# Mutational analysis of a minibinder against an Actinomycetes cupin

The target was a cupin from Actinomycetes.

Target sequence: MDDGGMLVRTEKLPRISRRPAKVRVHTPVGVAEVLWHGDPRETDGHHHVEWTVDEDMHWGHNTRPVPRTEPGLRHDGTRVIMCGRLQLTEDGAAYLLLGDSPILFDLAAPIPAGADGTWVELDVGADSVAVCPCRT

Starting binder sequence: MKKKFSLFFKIELLLRKVKRLKKEEGVDPEEVVKDKIEEIKKEFPIEEDSENMKTIKMAKKRFKGEFPEFLKKAFGIK

Computed backbone of the complex, before any changes:
């Protein structure tokens, strides 16, 4: 069933020697430049993707509450900024709903209990963010 | 609100829970998560050469450190 992937359009970015492949990903909520964890020969086109972010969520450092009520995605070439609803999971993990797509994060420190279900903005290094095409 | 999570998301979350449980004294991670493992396998049949098997192998490849042996056995991976 198609229940885990976000439909996006990706386009190849110039490859830098000895560095992982990157794409510009066009999503319903914005555009970012992120790592591509699929077949490098199949970067351009439309894909259903899963998101991974290897930088920890750190309240008060890279994560802050916002009054926003719409998901958002933007970038500046070195940072990726995501806006979405924060959801705490059992046993202290968390995910950010980027539109309808959950993105799982490890926590650098406990999240305030009152933050569950609220809108946050998360700012992470672009090299910590990847999309992986899936066939779900 | 998203009502259904992918296999990938569930495996990644499971791995994080196991990693945290291994740091707790007196806790056997396998016993704590065994029912969740069976729940996942019931929802996502994991057969040789299936897309679900590819998804689990991708999660294994991403995992930092030694992938738990009991999870290898539970999901049928090397």
């Amino acid at each position: 069933m198609d229940d885990g992937g976000m439909l996006v359009r990706t386009e190849k970015l110039p490859r830098i020697s000895r560095r992982p492949a990157k794409v510009r990903v066009h999503t319903p909520v914005g555009v970012a430049e992120v790592l591509w964890h699929g077949d490098p020969r199949e970067t351009d086109g439309h894909h259903h993707v899963e998101w991974t972010v290897d930088e920890d969520m750190h309240w008060g450092h890279n994560t802050r509450p916002v009054p926003r009520t719409e998901p958002g995605l933007r970038h500046d070439g070195t940072r990726v900024i995501m806006c979405g609803r924060l959801q705490l999971t059992e046993d202290g993990a968390a995910y950010l709903l980027l539109g309808d797509s959950p993105i799982l994060f490890d926590l650098a420190a406990p999240i305030p209990a009152g933050a569950d279900g609220t809108w946050v903005e998360l700012d992470v290094g672009a090299d910590s963010v990847a999309v992986c095409p899936c066939r779900t | 609100m998203k009502k259904k999570f992918s296999l990938f998301f569930k495996i990644e979350l499971l791995l994080r829970k196991v990693k945290r449980l291994k740091k707790e004294e007196g806790v056997d991670p396998e016993e704590v998560v065994k029912d969740k493992i069976e729940e996942i396998k019931k929802e996502f049949p994991i057969e040789e050469d299936s897309e679900n098997m590819k998804t689990i192998k991708m999660a294994k490849k991403r995992f930092k450190g030694e992938f738990p042996e009991f999870l290898k056995k539970a999901f049928g991976i090397k």

All structures and binding outcomes described here were predicted by computation, and none was measured.

## 1. Positions 9 and 13

Changing F to Y at position 9 and L to V at position 13, both in binder helix 1, was computed to be unfavorable. The starting design therefore remained the reference, meaning the best design so far. Y9 kept the phenylalanine's contacts with target Y95, P102 and L104, whereas V13 retained target L104 but no longer reached T89. Either the shorter valine or a hydroxyl added to a largely nonpolar patch could have been responsible.

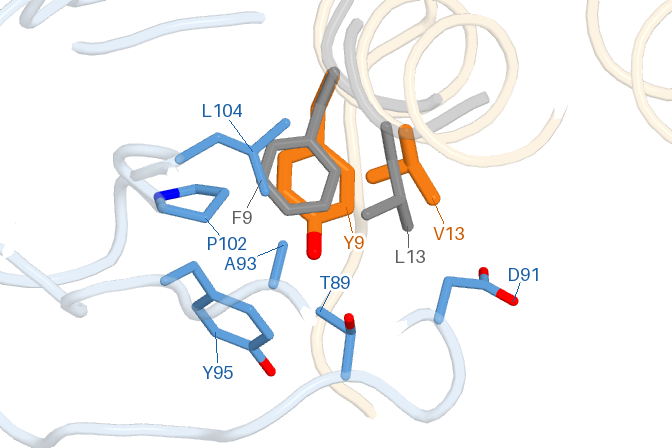
Mutations at binder positions 9 and 13 near target T89, Y95, P102 and L104, with old side chains gray, new ones orange and target residues blue. In every panel, a dashed line is a polar contact in that particular model; a bond that most other predictions lack is treated as absent in the text.

## 2. Positions 4 and 17

With K to N at position 4 and K to E at position 17, the mutant was level with the reference by the score and was not retained. Loop position 4 had no persistent target contact in either form. In helix 1, the charge reversal removed a salt bridge to target E90 and placed like charge beside target D91. The tolerance of this change suggested that the bridge contributed little.

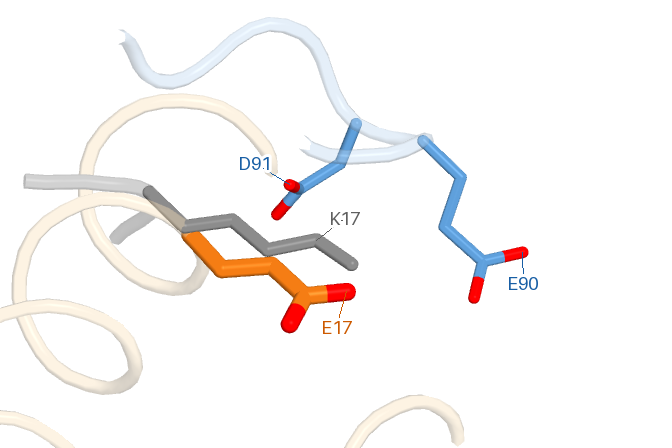
K to E at binder position 17, with target E90 and D91.

## 3. Positions 8 and 9

The calculation strongly disfavored F to K at position 8 combined with F to L at position 9. K8 still touched target E50 but lost T52, and L9 kept only target L104. The binder shifted, and its helix 3 lost contacts with target T52, D54 and C132 while gaining H37. The adjacent rings in helix 1 probably seated the binder on the target's strands, although their contributions were not separated.

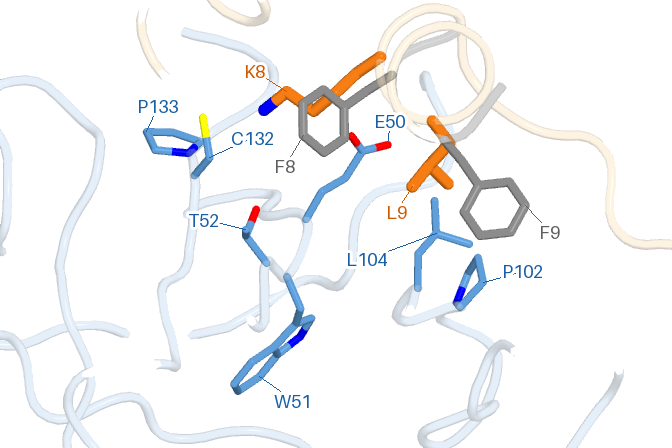
Mutations at binder positions 8 and 9, with target E50, T52, P102 and L104.

## 4. Positions 9 and 20

Replacing F with W at position 9 and R with F at position 20 was predicted to diminish binding. W9 met the same target residues as before, Y95, P102 and L104. F20, in helix 1, could not reproduce the arginine's hydrogen bond to the target D91 backbone and only grazed that residue. The cost may have come from this loss or from the extra bulk of tryptophan.

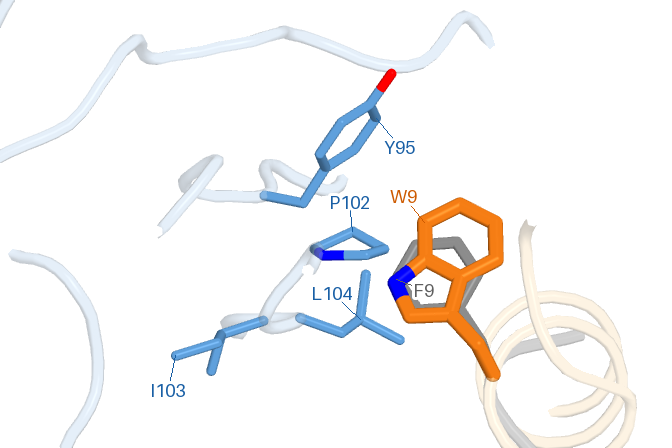
F to W at binder position 9, with target Y95, P102 and L104.

## 5. Positions 13 and 58

The mutant carrying L to R at position 13 and M to I at position 58 was superior by the score and became the reference. R13 preserved the contacts with target T89 and L104 and added a salt bridge to D91, as suits a long aliphatic chain ending in a positive charge. In helix 3, I58 lay against target C134 instead of C132.

The pose also moved. Binder F8 gained target C134, binder R20 formed a salt bridge to target D106, and binder R62 exchanged target T52 and D54 for a hydrogen bond to the H37 backbone. The gain could not be assigned to one mutation.

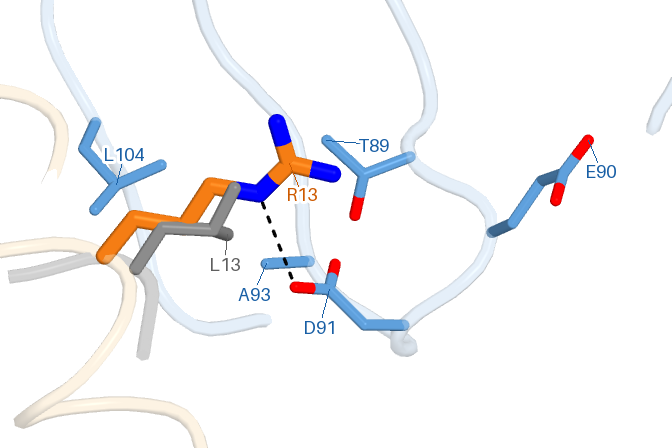
L to R at binder position 13, with target T89, D91 and L104.

## 6. Positions 8 and 13

F to R at position 8, together with R to N at position 13, was disfavored by the calculation. R8 formed a salt bridge to target E50 but gave up T52 and C134. N13 lost target T89 and held D91 through a hydrogen bond instead of a salt bridge. The binder shifted, and its R20 also lost a salt bridge to target D91. The new polar contacts apparently did not repay these losses.

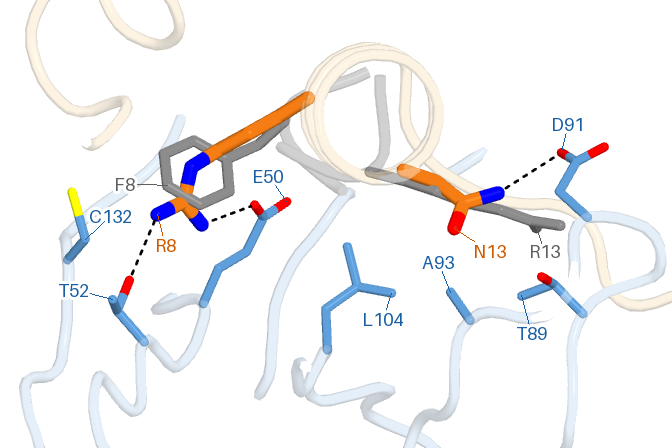
Mutations at binder positions 8 and 13, with target E50, T52, T89 and D91.

## 7. Positions 20 and 54

Introducing R to S at position 20 and K to S at position 54 gave a mutant inferior by the score. R20 had formed salt bridges to target D91 and D106 and a hydrogen bond to the D91 backbone, whereas the short serine made no lasting contact. Binder position 54, in helix 3, engaged the target in neither form, making position 20 the likelier cause.

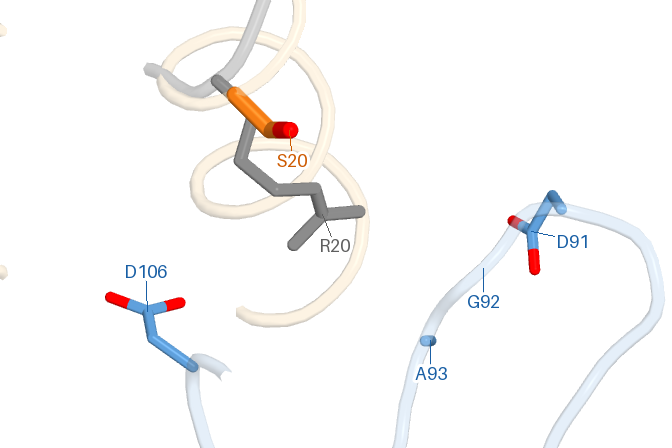
R to S at binder position 20, with target D91 and D106.

## 8. Positions 12 and 20

E to L at position 12 and R to Y at position 20 were together computed to be about neutral, and the reference stood. In helix 1, E12 had rested against target L104, while L12 only brushed T52 and L104. Y20 lost the arginine's polar interactions but still leaned on target D91. Binder R62 traded its hydrogen bond to target H37 for contacts with T52 and C132. These contacts may have compensated, so the salt bridges of binder R20 appeared replaceable in this combination.

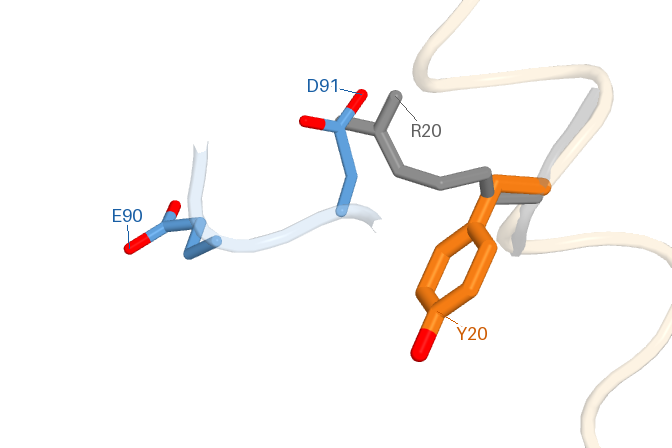
R to Y at binder position 20, with target E90 and D91 and the old binder superposed on the new pose.

## 9. Positions 3 and 41

The calculation favored K to E at position 3 with K to L at position 41, and this mutant became the reference. K3, in the N-terminal loop, had contacted target P102 and the D100 backbone, whereas E3 only skimmed target Y95. Position 41, in helix 2, had no stable target contact before or after. The mutated residues' own contacts thus did not explain the gain.

Elsewhere, binder F8 reached target C132 and binder R16 hydrogen-bonded to the target L104 backbone. Binder R62 gained a hydrogen bond to target T52 and lost one to the H37 backbone.

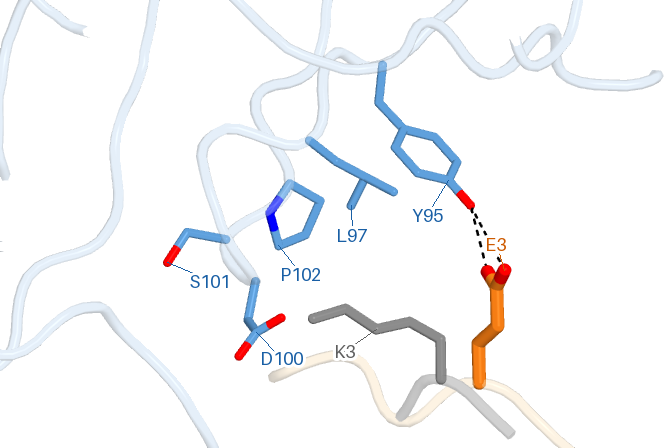
K to E at binder position 3, with target Y95, D100 and P102.

## 10. Positions 16 and 20

Substituting R to Y at position 16 and R to N at position 20 left predicted binding essentially unchanged, and neither mutation was kept. R16, in helix 1, had formed a salt bridge to target D106 and hydrogen bonds to the V53 and L104 backbones. Y16 instead lay along target D91, G92 and A93, hydrogen-bonding to D106 and the G92 backbone. N20 scarcely met target D91, but binder K17 gained a salt bridge there. This rearranged network plausibly offset the loss of both arginines.

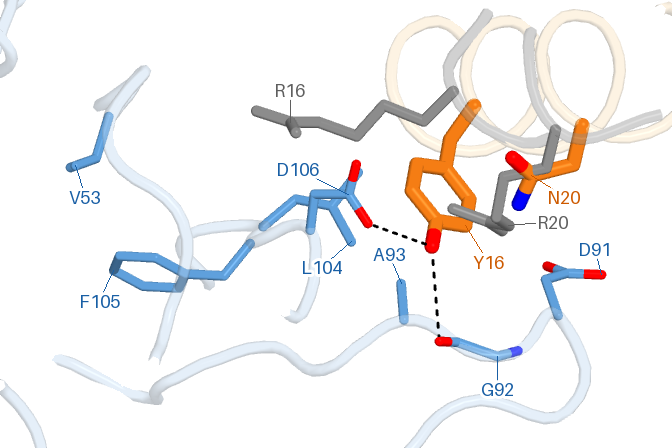
Mutations at binder positions 16 and 20, with target V53, D91, G92 and D106.

## 11. Positions 6 and 8

S to Q at position 6 with F to L at position 8 was computed to be highly unfavorable. The mutant could not be placed reliably on the target, so its contacts were unknown. In the reference, loop residue S6 hydrogen-bonded to target E50, and F8 covered target E50, T52, C132 and C134. Leucine may have been too small for that surface, or glutamine too long for the serine's site.

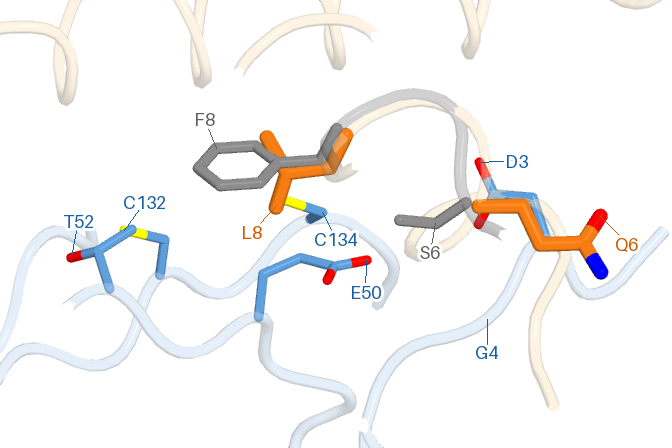
Mutations at binder positions 6 and 8, superposed on the reference pose, with target E50, T52, C132 and C134.

## 12. Positions 16 and 62

Exchanging R for K at both positions 16 and 62 was predicted to diminish binding. K16 kept the salt bridge to target D106 but lost the backbone hydrogen bonds to V53 and L104. In helix 3, K62 hydrogen-bonded to target H37 and T52 but lost C132 and the salt bridge to D54. Charge alone seemed insufficient, perhaps because lysine lacks the broad, multiply hydrogen-bonding tip of arginine.

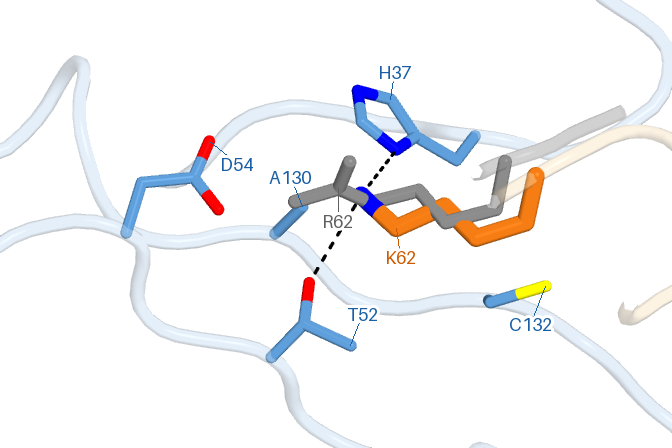
R to K at binder position 62, with target H37, T52, D54 and C132.

## 13. Positions 6 and 16

The combination of S to N at position 6 and R to Y at position 16 was inferior by the score. N6 preserved the hydrogen bond to target E50, and Y16 made the same contacts as in mutant 10. Binder K17 again bridged to target D91, while binder R20 lost its salt bridge to target D106. Since Y16 had been tolerated alongside N20, either N6 carried a cost not evident from its contacts or the effect of Y16 depended on position 20.

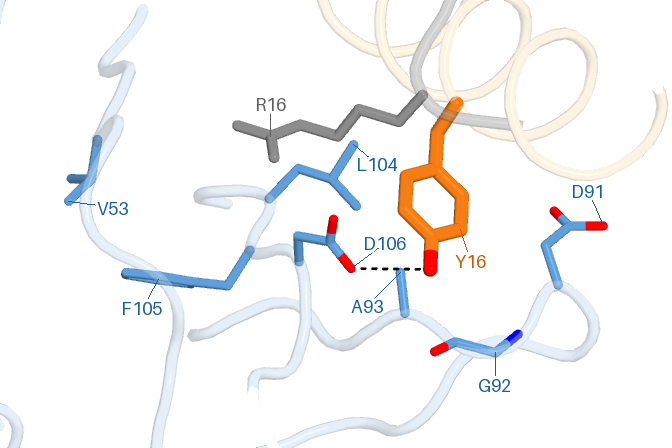
R to Y at binder position 16, with target D91, G92, A93 and D106.

## 14. Positions 12 and 13

The calculation disfavored E to Y at position 12 paired with R to L at position 13. Y12 added contact with target T52 and a hydrogen bond to the V53 backbone. Restoring leucine kept target T89 and L104 but removed the salt bridge to D91, although binder K17 formed one. Binder R16 lost target F105 and its hydrogen bond to the L104 backbone. The result was consistent with a benefit from R13, but the bulky tyrosine could also have disturbed R16.

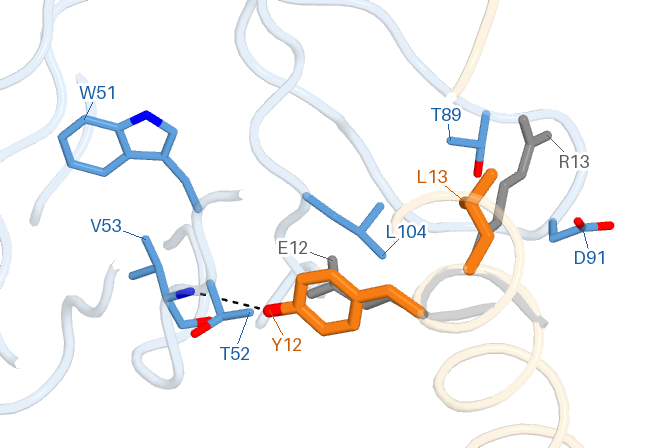
Mutations at binder positions 12 and 13, with target T52, V53, D91 and L104.

## 15. Positions 17 and 66

K to Y at position 17 and E to L at position 66 were predicted to boost binding, and both entered the reference. Y17 lay against target D91, as the lysine had, while loop position 66 made no sustained target contact in either form. Binder R13 packed more closely with target D91 and binder F63 reached target T52, although binder R16 lost target F105 and its L104 backbone bond. The ring may have helped settle helix 1 against the target loop, but the contacts offered only a partial explanation.

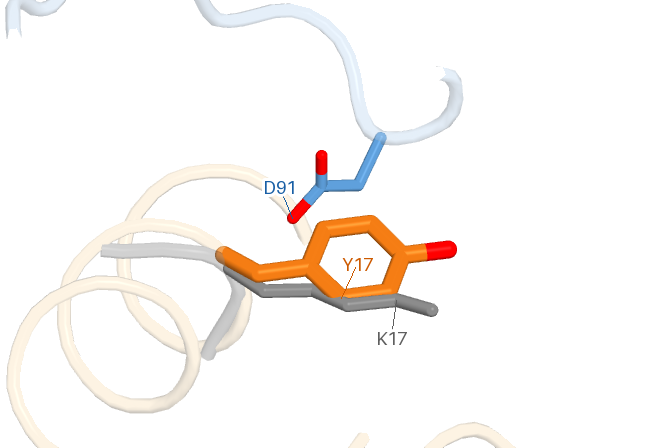
K to Y at binder position 17, with target D91.

## 16. Positions 9 and 19

F to L at position 9 with K to I at position 19 was computed to be unfavorable. L9 touched target Y95 and P102 but not L104, so leucine again covered only part of the patch. In helix 1, I19 lost the lysine's salt bridge to target D106. A new hydrogen bond from binder R13 to target Y95 apparently did not compensate.

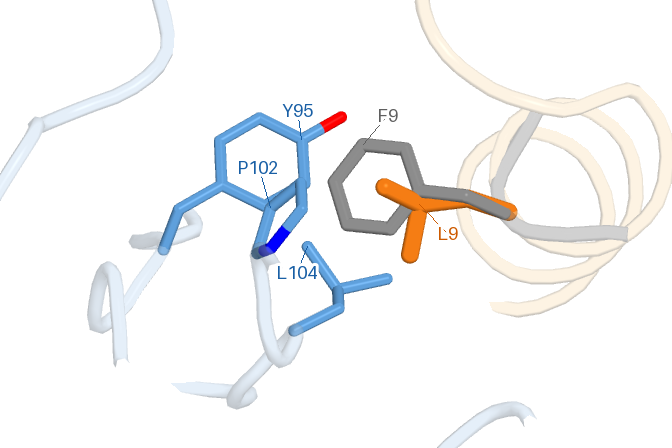
F to L at binder position 9, with target Y95, P102 and L104.

## Final design and target preferences

Mutant 15 was the best design overall, far superior to the start by the score, with a confidently predicted interface. It carried the mutations from mutants 5, 9 and 15, giving E3, R13, Y17, L41, I58 and L66.

Final binder sequence: MKEKFSLFFKIERLLRYVKRLKKEEGVDPEEVVKDKIEEILKEFPIEEDSENMKTIKIAKKRFKGLFPEFLKKAFGIK

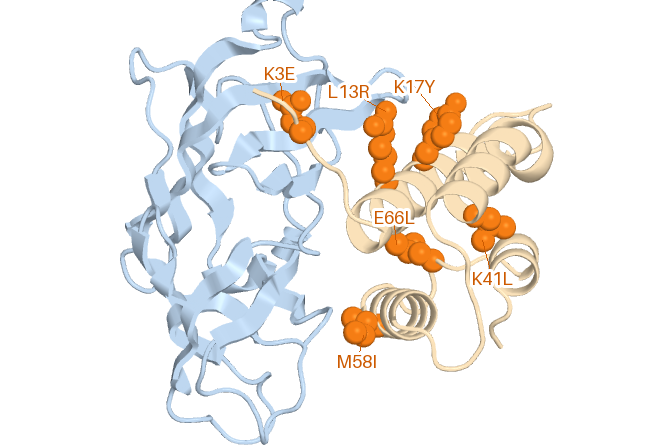
The final complex, with the target pale blue, the binder pale orange and side chains that differ from the start as orange spheres.

Because mutations came in pairs, preferences at single positions remained inferences. The predictions favored phenylalanine at binder position 8, over target E50, T52, C132 and C134, and at position 9, over target Y95, P102 and L104. Binder F5 shared target Y95 and P102, while the small S6 hydrogen-bonded to target E50.

Toward target D91 and D106, the predictions favored long, mostly basic side chains along helix 1. Binder R13 combined packing with a salt bridge, and R16, K19 and R20 supplied further bridges. Position 17 needed no positive charge and accommodated tyrosine, and certain combinations tolerated polar or aromatic replacements at positions 16 and 20. From helix 3, binder I58 met target C134, and binder R62 spanned target H37, T52, D54 and C132.

The predictions favored avoiding replacement of either binder F8 or F9, shorter side chains at position 13, substitution of S6, and lysine in place of both R16 and R62.